The target is a blue (type 1) copper domain-containing protein from unclassified Acidobacteriota.

Target sequence: MKVRITGPGAGCTPHDTLAEVMNFNGLFLAPLSRRRLLFGSLTIPLTLVGCGRKRTSSGQQIVDLFIESDGDFLAFRPDTLTCPSGALVRLTFHHAGQFLSALHNWVLVSPHQMEAVDKDVEKTDGIISKDDSRVIAAVPMCGKGETVMTQFTAPPPGDYPFFCSTPGHAVDMNGILHVTE

Starting minibinder: MSYPYNEEYVDEYFEIMEQLKEYFPELYEEFKRGNEKLKEKYPGSDYKYAYVFSDAEMDEIRELLEEAKAQ

Folding the sequences together gives this model.
Amino acid sequence: MKVRITGPGAGCTPHDTLAEVMNFNGLFLAPLSRRRLLFGSLTIPLTLVGCGRKRTSSGQQIVDLFIESDGDFLAFRPDTLTCPSGALVRLTFHHAGQFLSALHNWVLVSPHQMEAVDKDVEKTDGIISKDDSRVIAAVPMCGKGETVMTQFTAPPPGDYPFFCSTPGHAVDMNGILHVTE
Amino acid sequence: MSYPYNEEYVDEYFEIMEQLKEYFPELYEEFKRGNEKLKEKYPGSDYKYAYVFSDAEMDEIRELLEEAKAQ
């Protein structure tokens, strides 16, 4: 599945800003003034304030993270991510390969479990079991040019390994999620 | 800390890189940059060009190069 993200986590995402305006019905108005405004005089949009903190309806912080393969080289870019504990993390992985057919994913596991999980999934050609309690989050396997996503609640503070579970890849294609207080 | 690598491909890695430089320069630059990053990650390593390919990658790269040379 390919998904294009227009801003790799830089500041406010375009989607959040547009969702805030949400005049979905009025696309025919490319506008008239950007707004609804023959519809009433309202204050100038606060969207000019820049990014507010994103939160769920229950008040949980939302953190958007982006990571990709390092082109066709077997590595992640970046190989370190950071988020606060307890946040809703929305993780996007992009397969940036152009020439080779290798599949990649992103698999986040409990501390010190990368080698054991990688070894166990060798028998399943890298396929992660949804019942593996050592796996905190994963994206589906994807091919070059594709983008995949997952969401998870950030675990307690600490360092958590992530890796590509395609057989043979974890040796070079791994990194650390640093979860802060 | 030692860098993990597959010794079987070390000599072939350099031969492949010279061919990639000629036929697939964009891929060459990616691998060159990636190997420089690995040297920074493992600064005590005795192996300066320690990125190695899996068997499947080696087969695919050999095929790409064979096709390009057959021009």

Every structure and binding effect described here is a computational prediction, not a measurement.

What happens when binder R33→Y and E60→S are made together? R33, in helix 2, forms a salt bridge with target D70, while E60, in helix 3, rests against target L100 and S101 and hydrogen-bonds to S101. The pair underperforms the start by a wide margin in silico. No reliable pose emerges, and the lost polar contacts at either position could be responsible.

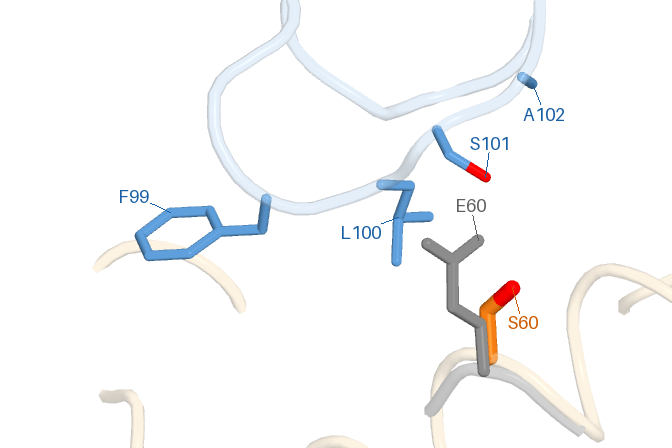
E60→S laid onto the earlier pose near target L100 and S101, with the old side chain gray, the new one orange and target residues blue. Each close-up shows one of several predicted models, with close polar atoms joined by dashes; only those that persist from model to model count as bonds in the text.

How does G34→L fare, at a helix 2 position that only grazes target F73? It badly underperforms in silico. The complex cannot be modelled with confidence, perhaps because leucine needs space that glycine leaves for the target.

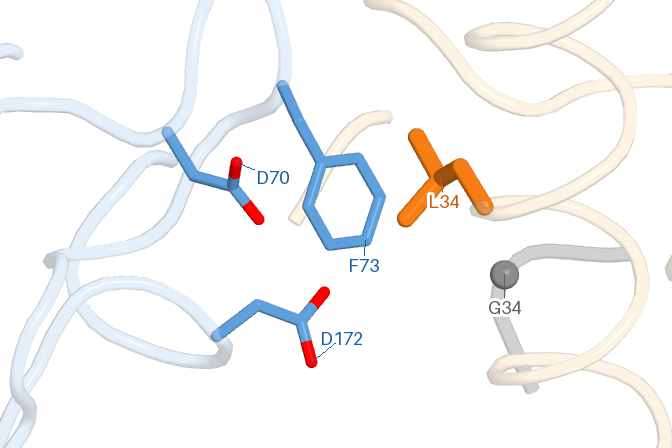
G34→L with target D70, F73 and D172.

What about K37→Y with K41→Y? In helix 2, K37 pairs with target D70 and K41 brushes target N174. The double swap underperforms in silico. Y37 hydrogen-bonds to target D79 and Y41 skims the same residue, but the D70 salt bridge is gone. Removing two positive charges beside an acidic patch probably costs more than the new bond returns.

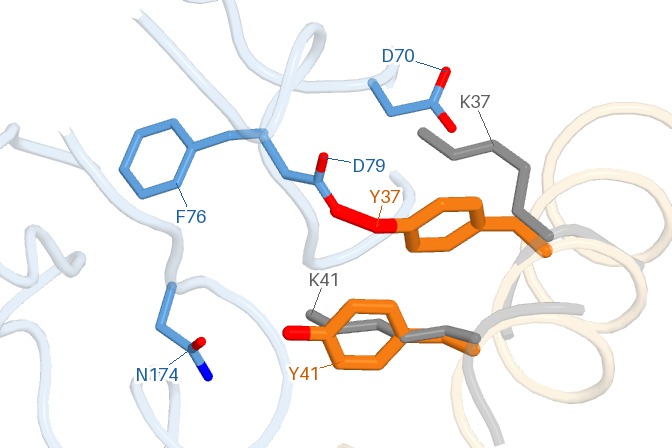
K37→Y and K41→Y with target D70, D79 and N174.

Does E57→D matter, given the helix 3 glutamate's faint contact with target L74? In silico it performs about the same, so the start remains the running best. D57 just reaches target A102 instead, and neither acid seems to contribute much.

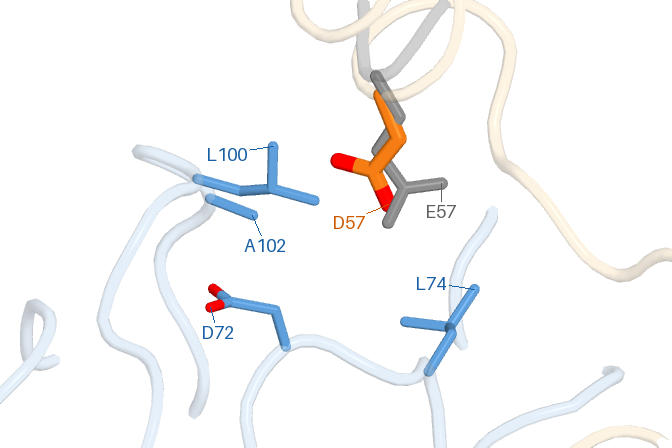
E57→D with target L74 and A102.

What does E60→R do at the spot that meets target L100 and S101? This variant heavily underperforms in silico. Its placement on the target is uncertain. Glutamate can accept hydrogen bonds from both the backbone and side chain of S101, a job arginine is unlikely to take over.

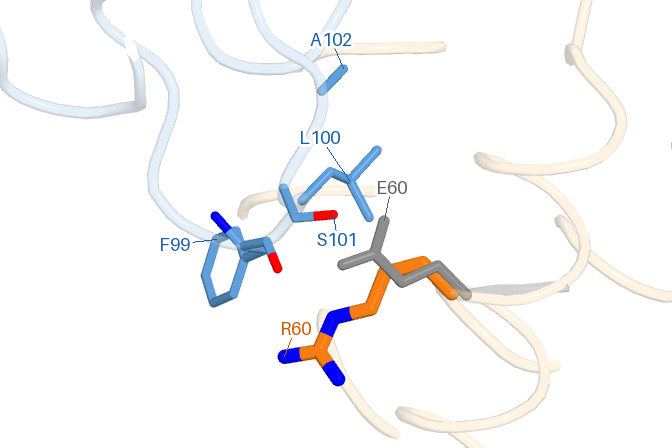
E60→R laid onto the earlier pose near target L100 and S101.

And E30→T, in helix 2? E30 hydrogen-bonds to the backbone of target D72 but sits close to that residue's negative charge. The result is a tie in silico, and the swap is not kept. The pose shifts and T30 leans on target F73. The new contact and relief from repulsion may offset the lost hydrogen bond.

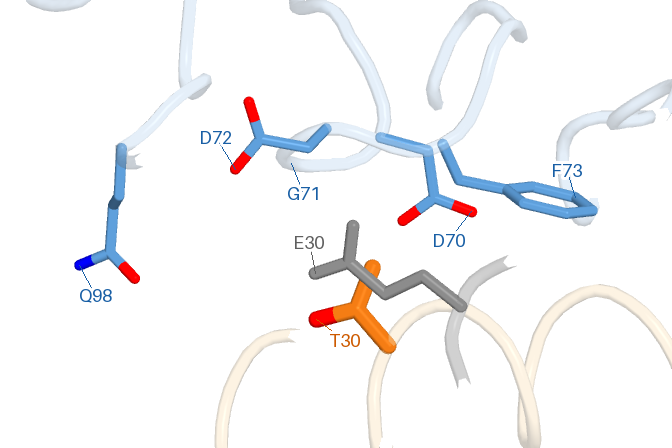
E30→T with target D72 and F73.

How does G34→A play out next to target F73, which the glycine hardly reaches? It underperforms in silico, though less severely than leucine. A34 does contact F73, but the pose moves, binder L38 loses F73, and binder Y3 loses its hydrogen bond to target D172. Even a methyl group appears to crowd this spot.

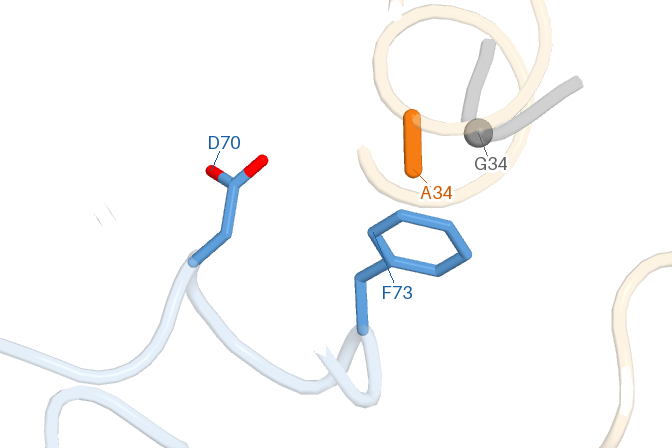
G34→A with target D70 and F73.

What comes of F24→Y plus F31→K? F24, in a binder loop, lies against target F99, and F31, in helix 2, against target D72 and F73. The combination underperforms sharply in silico. It yields no trustworthy pose. Putting a charge into a hydrophobic contact at 31 is a plausible cause, but the tyrosine's effect cannot be separated out.

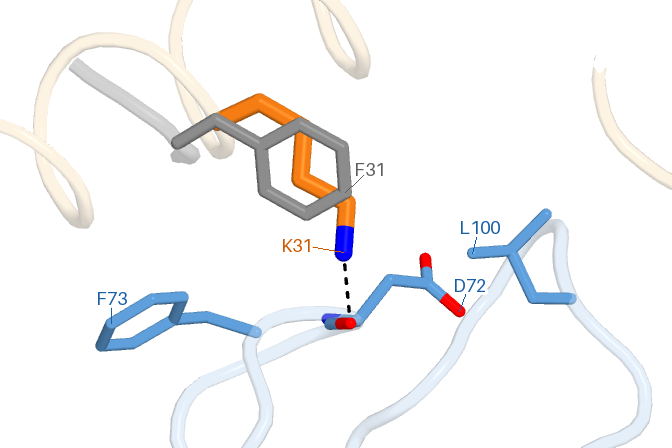
F31→K with target D72, F73 and L100.

Where do E30→D and K37→R lead? E30 bonds to the backbone of target D72, and K37 pairs with target D70. Together the swaps outperform the start in silico, and this becomes the running best. Both interactions survive, and D30 also meets target G71. In the shifted pose, binder L27 reaches target L100 and binder R33 gains a hydrogen bond to D70's backbone, although Y3 lets go of D172. The shorter acid may let helix 2 settle more snugly, but the credit belongs to the pair.

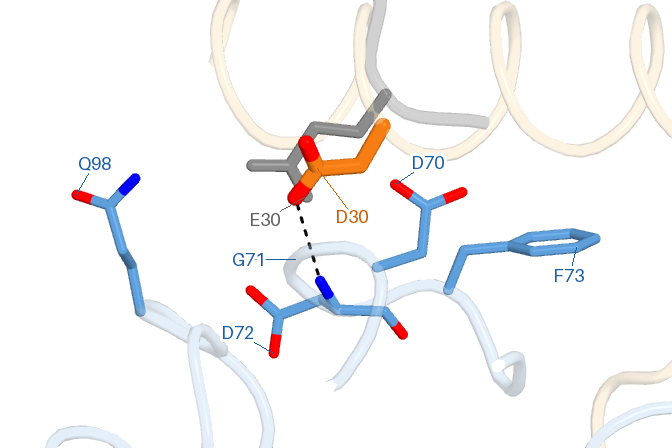
E30→D with target G71 and D72.

Next, what of N35→V with L38→I? Both are in helix 2, where N35 brushes target F73 and L38 presses against it. The variant underperforms the running best by far in silico. No dependable pose is found. Both new side chains branch close to the backbone, which could strain the helix or spoil its fit around F73.

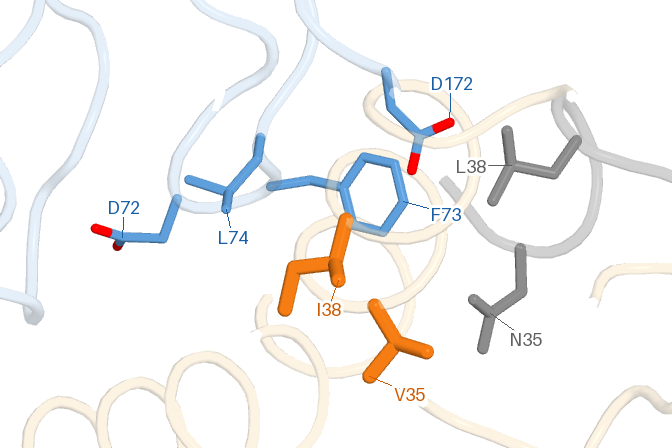
N35→V and L38→I laid onto the earlier pose near target F73.

What follows from R37→K together with F53→I? R37 pairs with target D70, while F53, in a binder loop, has no steady target contact. The variant comes out level in silico and is set aside. K37 keeps the salt bridge, and a shift in pose brings binder V52 against target F73 and D172. Either positive residue seems workable at 37, though the second swap blurs the comparison.

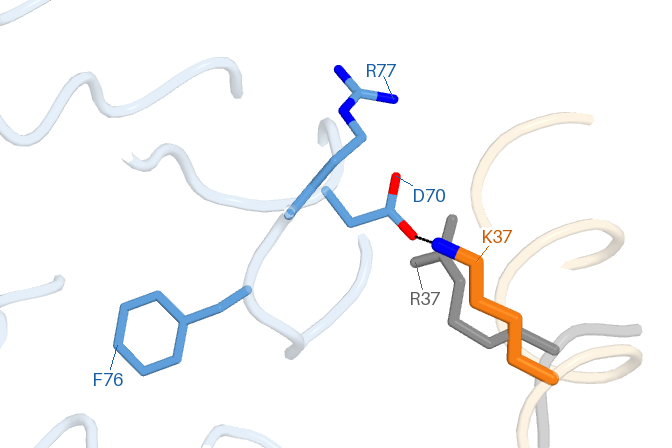
R37→K with target D70, F76 and R77.

How about Y3→R, in the binder's opening loop, where the tyrosine now has no lasting hold on the target? It outperforms the running best in silico and takes its place. R3 forms a salt bridge with target D172, and as the pose adjusts, R37 gains a hydrogen bond to the backbone of target F76. The long, positive side chain likely turns an idle position into an extra anchor.

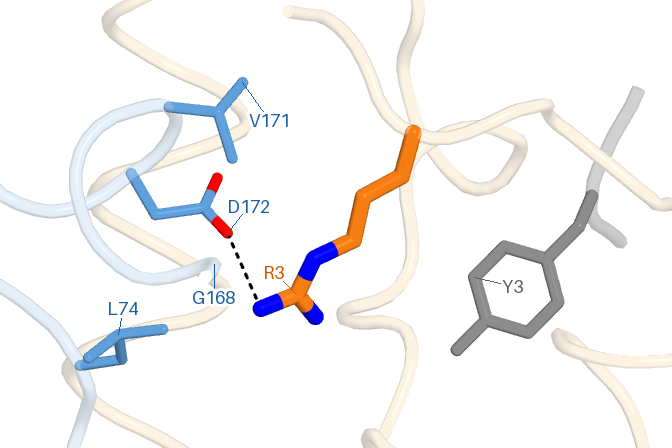
Y3→R near target V171 and D172, with the old binder laid onto the new pose.

What does F24→I change for the loop residue that meets target F99? Performance in silico is essentially unchanged, so phenylalanine stays. I24 still contacts F99, and binder L64 joins it there. Hydrophobic bulk seems to suffice without an aromatic ring.

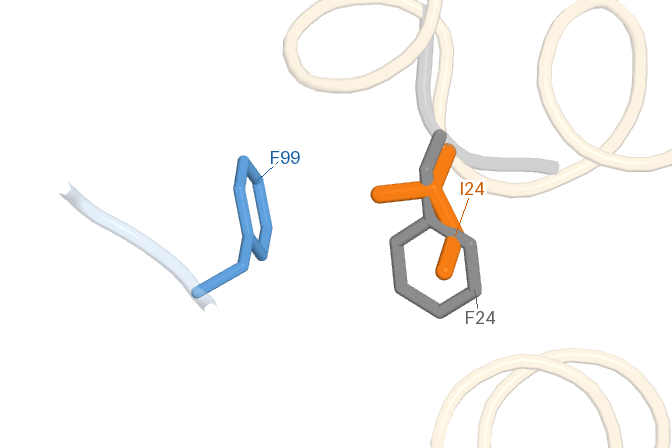
F24→I with target F99.

What happens with F24→M and F31→N? F24 touches target F99, and F31 now lies against target F73 and L100. The pair underperforms dramatically in silico. The binder has no convincing placement. Since position 24 tolerates isoleucine, suspicion falls on the small, polar residue at 31, although neither swap is tested alone.

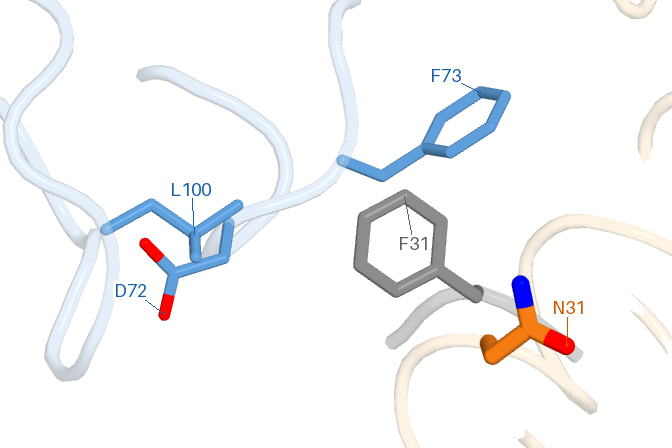
F31→N laid onto the earlier pose near target F73 and L100.

How do R3→K and L27→Q perform? R3 pairs with target D172, and L27, in helix 2, nestles among target D72, F99 and L100. In silico, the variant underperforms by a long way. K3 holds no steady contact and Q27 retains only F99. The pose shifts, giving binder L20 and F31 new contacts with F99, but E26 loses F99, D30 loses G71, and R33 loses its backbone bond to D70. The missing salt bridge and a polar group in a greasy patch may both contribute.

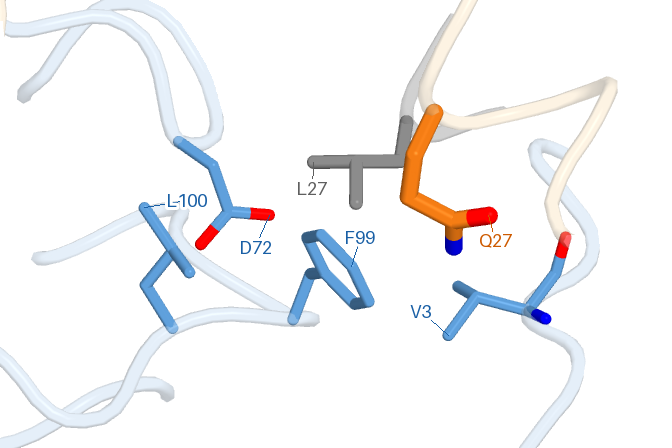
L27→Q with target D72, F99 and L100.

What is the effect of E26→Y with R33→F, both in helix 2? E26 rests on target F99, and R33 holds target D70 by a salt bridge and a backbone hydrogen bond, despite the like charge of target R77 nearby. This pair greatly underperforms in silico. Its pose is unresolved. Phenylalanine can make neither bond to D70, a likely cost, though Y26 may share the blame.

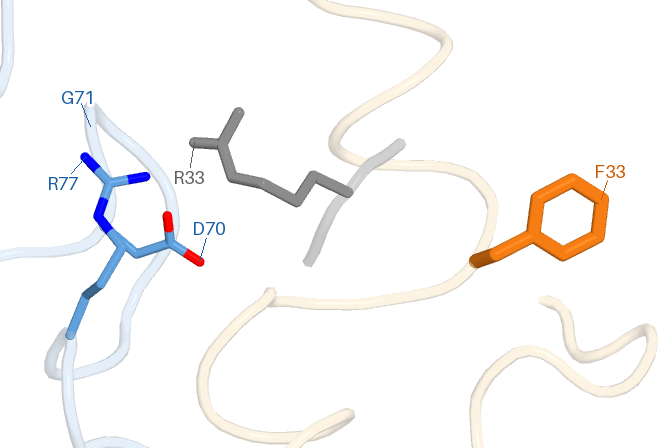
R33→F laid onto the earlier pose near target D70 and R77.

The best design overall carries Y3→R, E30→D and K37→R. It far outperforms the start in silico, and its interface is predicted with confidence.

Final sequence: MSRPYNEEYVDEYFEIMEQLKEYFPELYEDFKRGNERLKEKYPGSDYKYAYVFSDAEMDEIRELLEEAKAQ

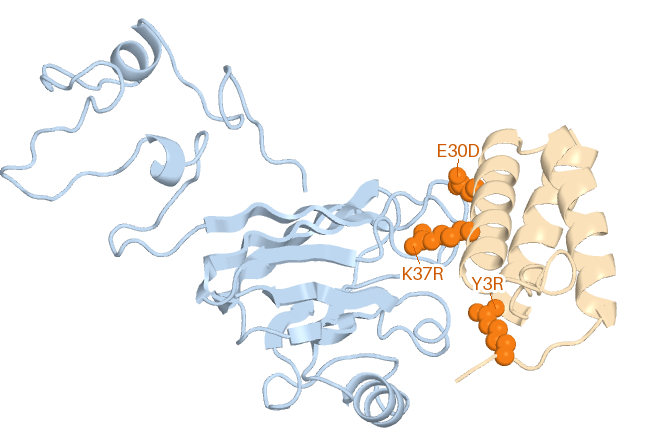
The final complex, with the target pale blue, the binder pale orange and the changed side chains as orange spheres.

For this target, the predictions favor hydrophobic contacts with its exposed loops, flanked by positive charges that meet its aspartates. Binder F24, L27, F31 and L38 cover target F73, F99 and L100, with Y51 also against F73. Isoleucine serves as well at 24, but every variant with a polar residue at 27 or 31 fares badly, always alongside a second swap.

Among the charged positions, the models favor arginine at binder 3 for target D172, arginine at 33 for D70, and a positive residue at 37, where the final arginine bridges both D70 and D79. Aspartate at 30 bonds to the backbone of target D72, and glutamate at 60 to target S101.

The predictions argue against adding a side chain at binder G34, reversing the charge at 60, combining valine at 35 with isoleucine at 38, or trading the positive residues that face D70 for aromatic rings.